Side-chain swaps in a nanobody designed against a legumin type B-like protein

The target is a legumin type B-like protein from Pentapetalae, possibly a single domain of it: METDLSPKLAKKVYGGDGGAYYAWCPEELPMLRQGNIGAAKLALEKNGFALPRYSDSAKVAYVLQGSGVAGVVLPEKEEKVVAIKKGDAIALPFGVVTWWYNKEDTELVVLFLGDTKTGHKAGSFTDFYLTGSNGIWRCARY

The starting binder is a nanobody of 113 residues: EVQLVESGGGVVQPGGSLRLSCVASRITYKLELMAWYRQTPGNQRDWLATINIGGRTGYADSVKGRFTVSRDNAKNTVYLQMNSLRPEDTALYYCRDMERVYWGQGTLVTVSS

The two are predicted to dock like this:
């Protein structure tokens, strides 16, 4: 069986008022599964807020466009609040809680790349709102 | 420089309601993203609700449907309407400017029969 190597656009996994979350999914990019690579991006319009959440995977966040503010909470540590801008990268170890906010007119776009070996599904991040039940972000969320 | 002052706490019976206020003074900037937290003795502060300058809100599952956050930007004030209060809601309640790691002094809510 021949593996499809064609490049793909990310698919919207979740969209709401003020933003959307997109993922490259292993169902369309099988090499993500084989390599245990997760890839996703968050796009926030002005005043868009991504609620506090954590992931089953360690990631690097890279700011592709715009600027904004991120909150980062390591387990049992005080929260760090940082300004972010295009070109910045943030390491997000397993178990970290993050939130993201865009107060500027330019859309804030953040790319997430990470290792899914510890995750629930190879090639896919599973993200949970800190509150739990209302917003598991992953491929095939329907 | 900025001061956040919470008020409206008190003692209330289970099932009751309270409305908390958070007034910001000495403001030289816009309050973009504001939040409410609470803390019980021996525990870290728990996030409850967030509201941005445009009025968009988010809630923790433990309070969703019972608590409502709102704001009056002209008065630099954020509110937390708490309904159907339970004994486990007993805590010190804080407001916070999310962009700045800056807290008010808190207002105590006690829910007891």
């Amino acid at each position: 069986m021949e593996t499809d190597l064609s490049p793909k656009l990310a698919k919207k996994v979740y969209g709401g008022d003020g933003g959307a979350y997109y993922a490259w999914c292993p169902e369309e990019l099988p090499m993500l599964r084989q390599g245990n690579i997760g890839a996703a991006k968050l796009a926030l319009e002005k005043n868009g807020f991504a609620l506090p959440r954590y992931s089953d995977s360690a990631k690097v966040a890279y700011v592709l466009q715009g600027s904004g503010v991120a909150g980062v909470v390591l387990p049992e540590k005080e929260e760090k609040v940082v300004a972010i801008k295009k070109g910045d990268a943030i390491a997000l170890p397993f178990g970290v809680v993050t939130w993201w906010y865009n107060k500027e007119d330019t859309e804030l776009v953040v790319l997430f790349l990470g290792d899914t070996k510890t995750g629930h599904k190879a090639g896919s991040f599973t993200d949970f709102y800190l509150t739990g039940s209302n917003g598991i972000w992953r491929c095939a969320r329907y | 420089e900025v001061q956040l002052v919470e008020s409206g706490g008190g003692v209330v019976q289970p099932g009751g309601s309270l409305r908390l206020s958070c007034v910001a003074s000495r403001i030289t900037y816009k309050l973009e993203l504001m939040a409410w937290y609470r803390q019980t003795p021996g525990n870290q502060r728990d996030w409850l609700a967030t509201i941005n300058i445009g009025g968009r809100t988010g809630y923790a599952d433990s309070v969703k449907g019972r608590f409502t956050v709102s704001r009056d930007n002209a008065k630099n004030t954020v509110y937390l309407q708490m309904n159907s209060l339970r004994p486990e809601d007993t805590a010190l309640y804080y407001c916070r400017d999310m962009e700045r790691v800056y807290w008010g002094q808190g207002t105590l809510v006690t829910v007891s029969s």

The site centers on target strands carrying the aromatic residues Phe49, Trp99 and Tyr101. Nearby loops supply nonpolar Leu51 and Pro52, acidic Asp17, Glu45 and Glu79, and basic Lys103. The nanobody meets this surface with its three variable loops, CDR1, CDR2 and CDR3, and with framework residue Trp47. Both chains are numbered sequentially, without an antibody numbering scheme.

All structures and outcomes here are computed predictions, and no binding was measured. Each step swaps one or two binder residues and is compared with the parent sequence, meaning the best design so far.

The first step, Gly58→Ala + Val101→Met, ranks lower than the parent sequence. In the parent, Gly58 of CDR2 only grazes target Leu51, and Val101 of CDR3 rests against target Val81. Both swaps add nonpolar bulk, and the variant has no reliable predicted placement on the target. Crowding is possible, but the effects of the swaps cannot be separated. Neither is kept.

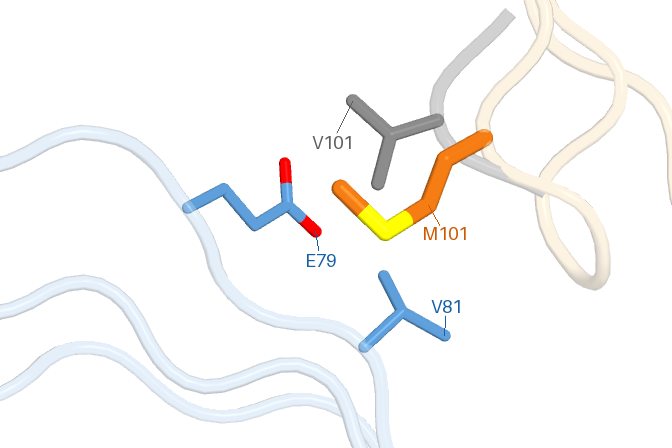
Binder Val101→Met near target Glu79 and Val81, with the old side chain gray, the new one orange and target residues blue. Throughout, dashed lines are the polar contacts of just the one model drawn; only those that persist from model to model count as bonds in the text.

Glu32→Asp, in CDR1, leaves the ranking about the same. Glutamate hydrogen-bonds to target Tyr101 and lies against both that ring and target Lys103. Aspartate, one carbon shorter, keeps the Tyr101 interactions but no longer reaches the lysine, which suggests that this lysine contact adds little. The parent sequence retains Glu32.

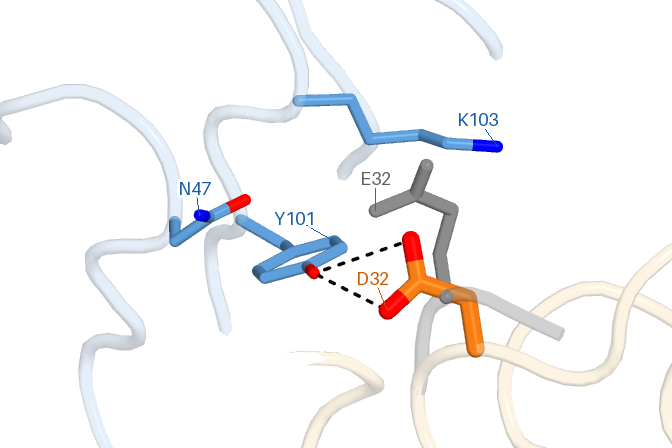
Binder Glu32→Asp with target Asn47, Tyr101 and Lys103.

With Gly58→Leu + Arg96→Glu, predicted binding is weaker. Arg96 in CDR3 forms a salt bridge with target Glu79, so the swap would set one negative charge against another. Leucine also needs far more room beside target Leu51 than glycine does. Either change could explain why no dependable complex is predicted, and both are dropped.

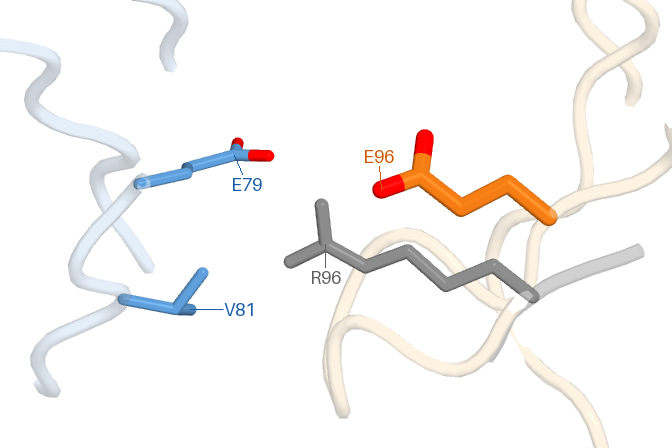
Binder Arg96→Glu with target Glu79 and Val81.

Glu32→Pro + Leu33→Phe ranks far lower. In the parent, this stretch of CDR1 supplies the hydrogen bond to target Tyr101 and sets Leu33 against target Phe49, Trp99 and Tyr101. Proline cannot make that side-chain bond and restricts the backbone, while a rigid phenyl ring may fit poorly among the target's rings. The variant's position is too uncertain to tell which matters more, and the parent stands.

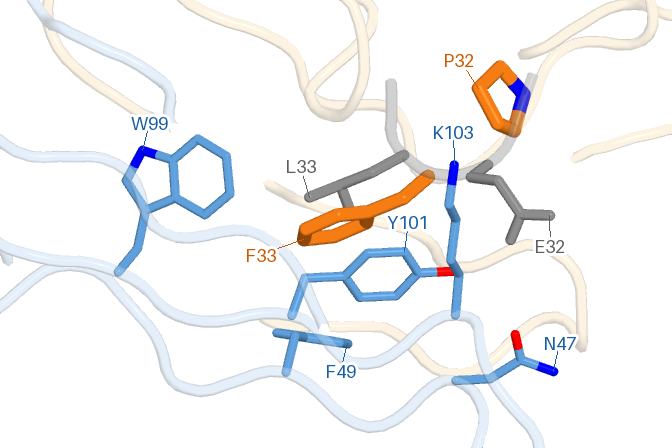
Binder Glu32→Pro + Leu33→Phe with target Asn47, Phe49, Trp99, Tyr101 and Lys103.

The CDR2 pair Asn52→Ser + Thr57→Tyr ranks higher. Serine preserves asparagine's hydrogen bond to the backbone of target Asn47 and its contact with target Tyr101, and also fits against target Asn47 and Phe49. Tyr57 only brushes Phe49, where threonine had no consistent contact. Nearby, binder Arg56 gains a salt bridge to target Glu45 and a contact with target Gly18. The loop seems to sit more snugly, although neither swap can be credited alone. Both enter the parent sequence.

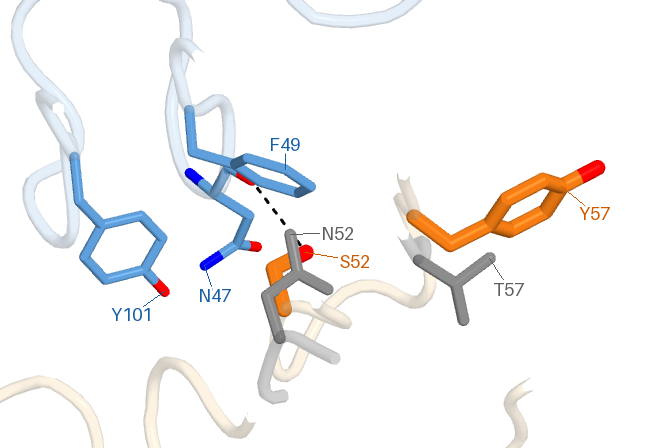
Binder Asn52→Ser + Thr57→Tyr with target Asn47, Phe49 and Tyr101.

Predicted binding weakens with Leu33→Ile + Arg56→Glu. Isoleucine, which branches closer to the backbone than leucine, still touches target Phe49 and Tyr101 but loses Trp99. Glutamate gives up arginine's salt bridges to target Asp17 and Glu45 and its hydrogen bond to the backbone of target Lys46, lying instead against target Asn47 and Phe49. Both lost packing and a negative charge near an acidic patch are plausible costs. The swaps are discarded.

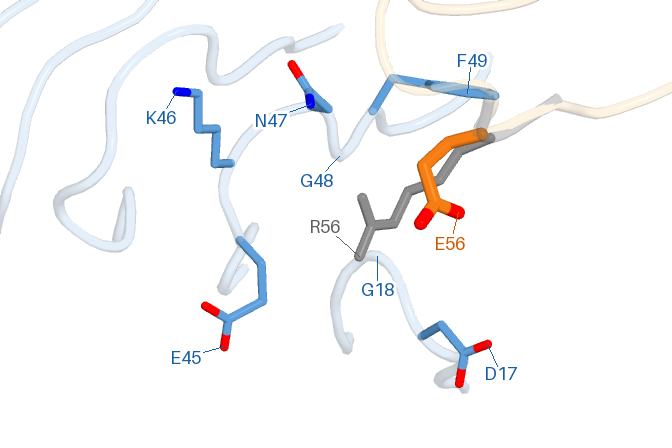
Binder Arg56→Glu with target Asp17, Glu45, Lys46, Asn47 and their neighbors.

Leu33→Ala + Tyr57→Ile falls far lower in the ranking. Alanine reaches only target Tyr101, leaving Phe49 and Trp99, and Ile57 makes no lasting contact. Binder Glu32 trades its hydrogen bond to Tyr101 for a salt bridge to target Lys103, and binder Ser52 loses Phe49 as binder Met98 picks it up. These adjustments apparently cannot replace what the original side chains provided, so the parent is unchanged.

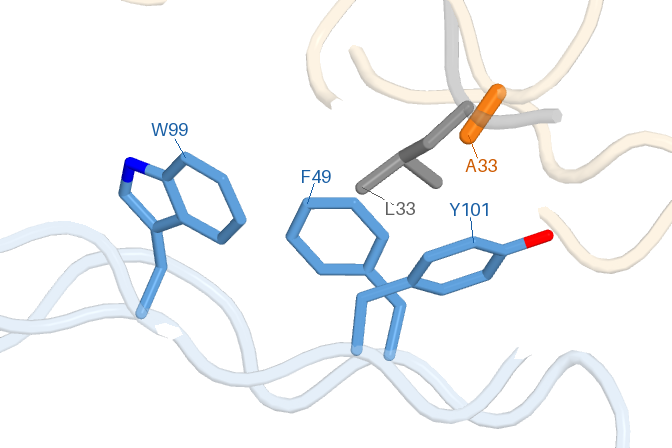
Binder Leu33→Ala with target Phe49, Trp99 and Tyr101.

For Ser52→Pro + Glu99→Arg, predicted binding is much weaker. Proline removes the hydroxyl from a residue that hydrogen-bonds to the backbone of target Asn47. In CDR3, Glu99 touches target Val69 and forms a salt bridge with target Lys103, where arginine would bring like charges together. Each swap threatens a polar anchor, but the variant cannot be placed with confidence, so these remain inferences. Neither is carried forward.

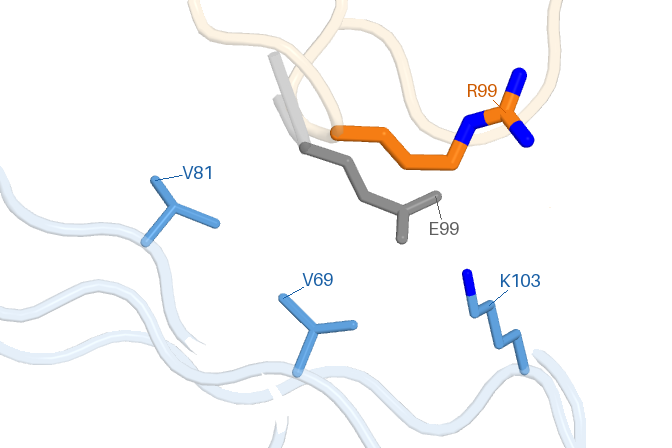
Binder Glu99→Arg, with the variant overlaid on the earlier design's pose, beside target Val69, Val81 and Lys103.

Thr50→Ile + Ser52→Ile also ranks far lower. In the parent, both CDR2 residues lie against target Phe49. Isoleucine might seem a natural partner for that ring, but it adds bulk at each position and cannot make serine's hydrogen bond. No trustworthy complex emerges, perhaps because this closely fitted spot needs small polar residues. Thr50 and Ser52 stay.

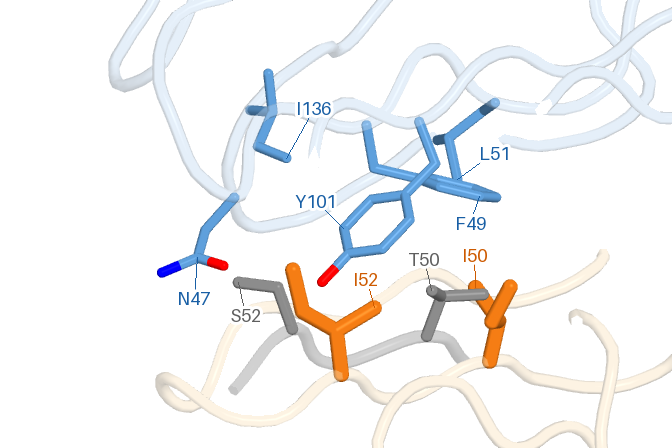
Binder Thr50→Ile + Ser52→Ile with target Asn47, Phe49, Leu51, Tyr101 and Ile136.

Gly58→Ala + Arg96→Tyr gives stronger predicted binding. Alanine's methyl group turns glancing contact with target Phe49 and Leu51 into packing. Tyrosine replaces the salt bridge to target Glu79 with a hydrogen bond, and binder Met98 gains contact with target Pro52. The credit cannot be divided, but Glu79 evidently accepts a neutral partner. Ala58 also appeared in the first step, whose loss may therefore reflect Met101 or the different parent. Ala58 and Tyr96 join the parent sequence.

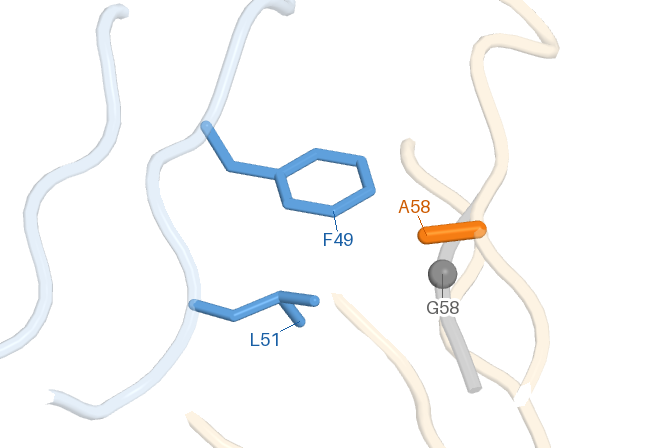
Binder Gly58→Ala with target Phe49 and Leu51.

A much lower rank follows Gly54→Lys + Tyr57→Val, both in CDR2. In the parent, Gly54 merely skims target Asn47 and Tyr57 skims target Phe49. Such light contacts do not explain why the variant lacks a reliable placement. Glycine allows backbone angles that other residues resist, so loop shape may be involved, as may the loss of the tyrosine ring. Both swaps are set aside.

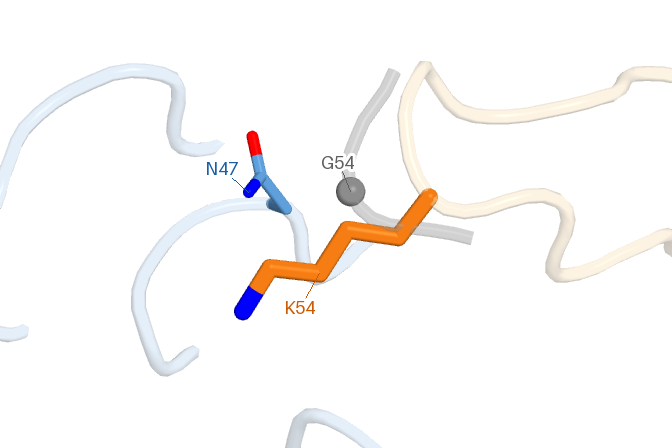
Binder Gly54→Lys beside target Asn47.

Gly54→Val + Arg56→Trp makes predicted binding much weaker. Arg56 pairs with target Asp17 and Glu45 and hydrogen-bonds to the backbone of target Asp17 and Lys46. Neutral, rigid tryptophan is unlikely to reproduce this network, and branched valine could strain a loop built around glycine. The resulting complex is too uncertain to interpret further, and the parent stands.

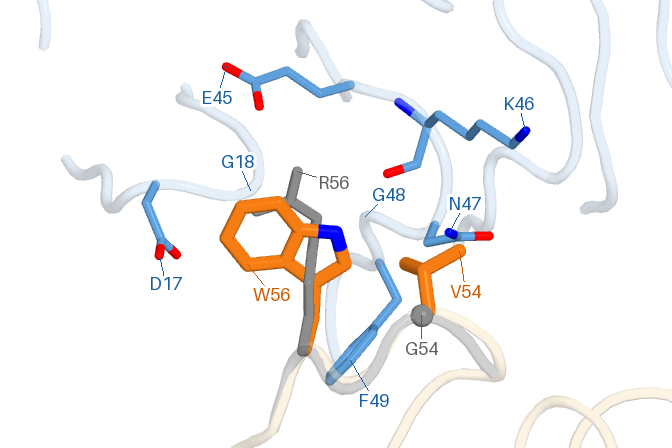
Binder Gly54→Val + Arg56→Trp, with the variant overlaid on the earlier design's pose, near target Asp17, Glu45, Lys46 and Asn47.

The single swap Leu33→Val ranks far lower. Valine keeps contact with target Tyr101 but loses Phe49 and Trp99, just as alanine did. With no other swap involved, the cost belongs to position 33. Since valine is also nonpolar, the likely requirement is leucine's reach and shape, which span the aromatic cluster. Leu33 is retained.

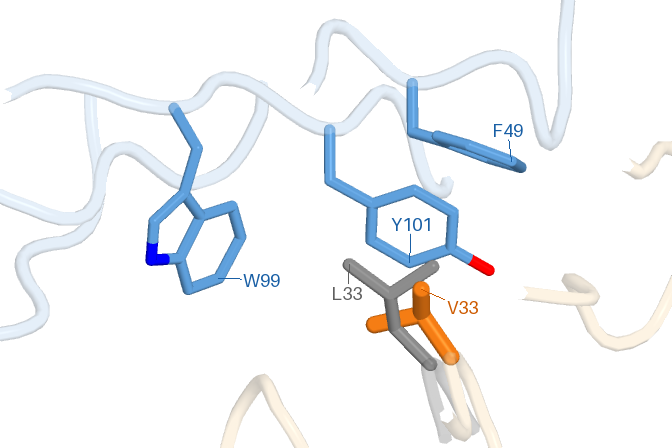
Binder Leu33→Val with target Phe49, Trp99 and Tyr101.

Predicted binding is stronger with Met98→Phe, in CDR3. Phenylalanine touches the same target residues as methionine, Pro52 and Trp99, while binder Glu32 gains packing against target Tyr101. A flat, less flexible side chain may fit the proline and tryptophan rings better, although the contacts alone do not establish this. The gain belongs to this swap, and Phe98 enters the parent sequence.

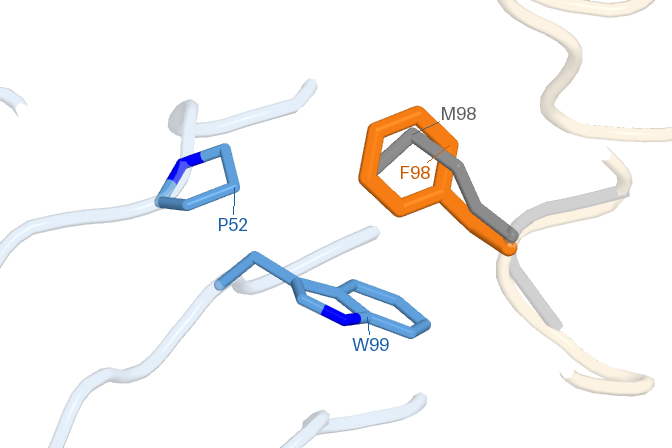
Binder Met98→Phe with target Pro52 and Trp99.

Leu33→His + Phe98→Trp ranks much lower. Both parent residues lie against target Trp99. Histidine brings a polar ring into leucine's nonpolar setting, and tryptophan needs more space than phenylalanine. No credible placement is predicted. Because position 33 is already known to be sensitive, this says little about Trp98 alone. Neither swap is kept.

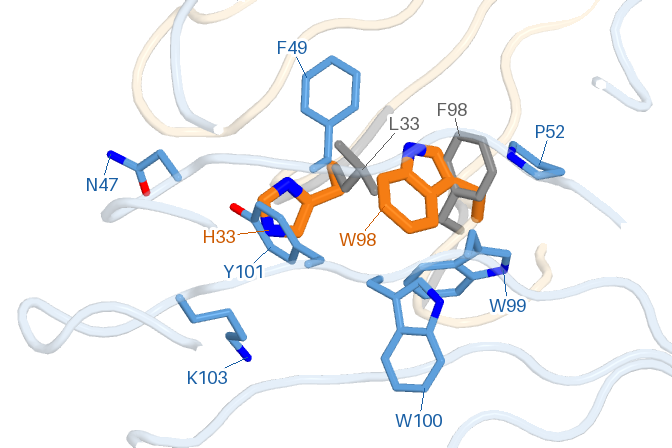
Binder Leu33→His + Phe98→Trp, with the variant overlaid on the earlier design's pose, near target Phe49, Pro52, Trp99 and Tyr101.

With Ile53→Gln + Gly54→Lys in CDR2, predicted binding is far weaker. The original residues make only slight contact. Their replacements form backbone hydrogen bonds, Gln53 with target Asn47 and Tyr101 and Lys54 with Asn47, against which it also packs. However, the binder shifts, and its Glu32 loses both the hydrogen bond to Tyr101 and its packing on Tyr101 and target Lys103. The new bonds appear to come at the expense of the wider fit, and the swaps are dropped.

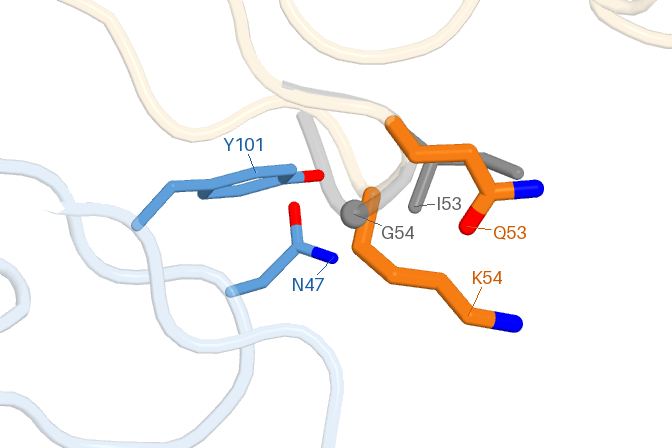
Binder Ile53→Gln + Gly54→Lys with target Asn47 and Tyr101.

The best design carries Asn52→Ser + Thr57→Tyr + Gly58→Ala + Arg96→Tyr + Met98→Phe. It ranks far higher than the starting nanobody, and its interface is predicted with confidence.

Its sequence is: EVQLVESGGGVVQPGGSLRLSCVASRITYKLELMAWYRQTPGNQRDWLATISIGGRYAYADSVKGRFTVSRDNAKNTVYLQMNSLRPEDTALYYCYDFERVYWGQGTLVTVSS

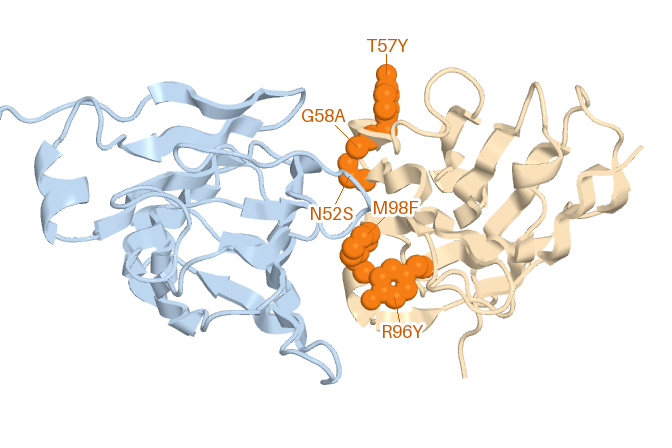
The final complex, with the target pale blue, the binder pale orange and the side chains that differ from the start as orange spheres.

The predictions favor a binder that closely fits the target's Phe49, Trp99 and Tyr101. The clearest preferences are leucine at binder position 33, spanning that cluster, and phenylalanine at 98, against target Pro52 and Trp99. Small binder residues, Thr50, Ser52 and Ala58, line target Phe49, with serine also bonding to the target backbone, and binder Trp47 covers target Leu51. Around this core, the favored binder has arginine at 56 for target Asp17 and Glu45, glutamate at 99 for target Lys103, a hydrogen-bond donor such as tyrosine at 96 for target Glu79, and either acidic residue at 32 for target Tyr101.

The predictions argue most directly against shortening binder Leu33. On the less certain evidence of paired swaps, they also disfavor reversing charges at binder positions 56, 96 and 99, adding bulk at 50 and 52, putting proline at 32 or 52, and replacing Gly54 or Tyr57, even though these last two hardly touch the target.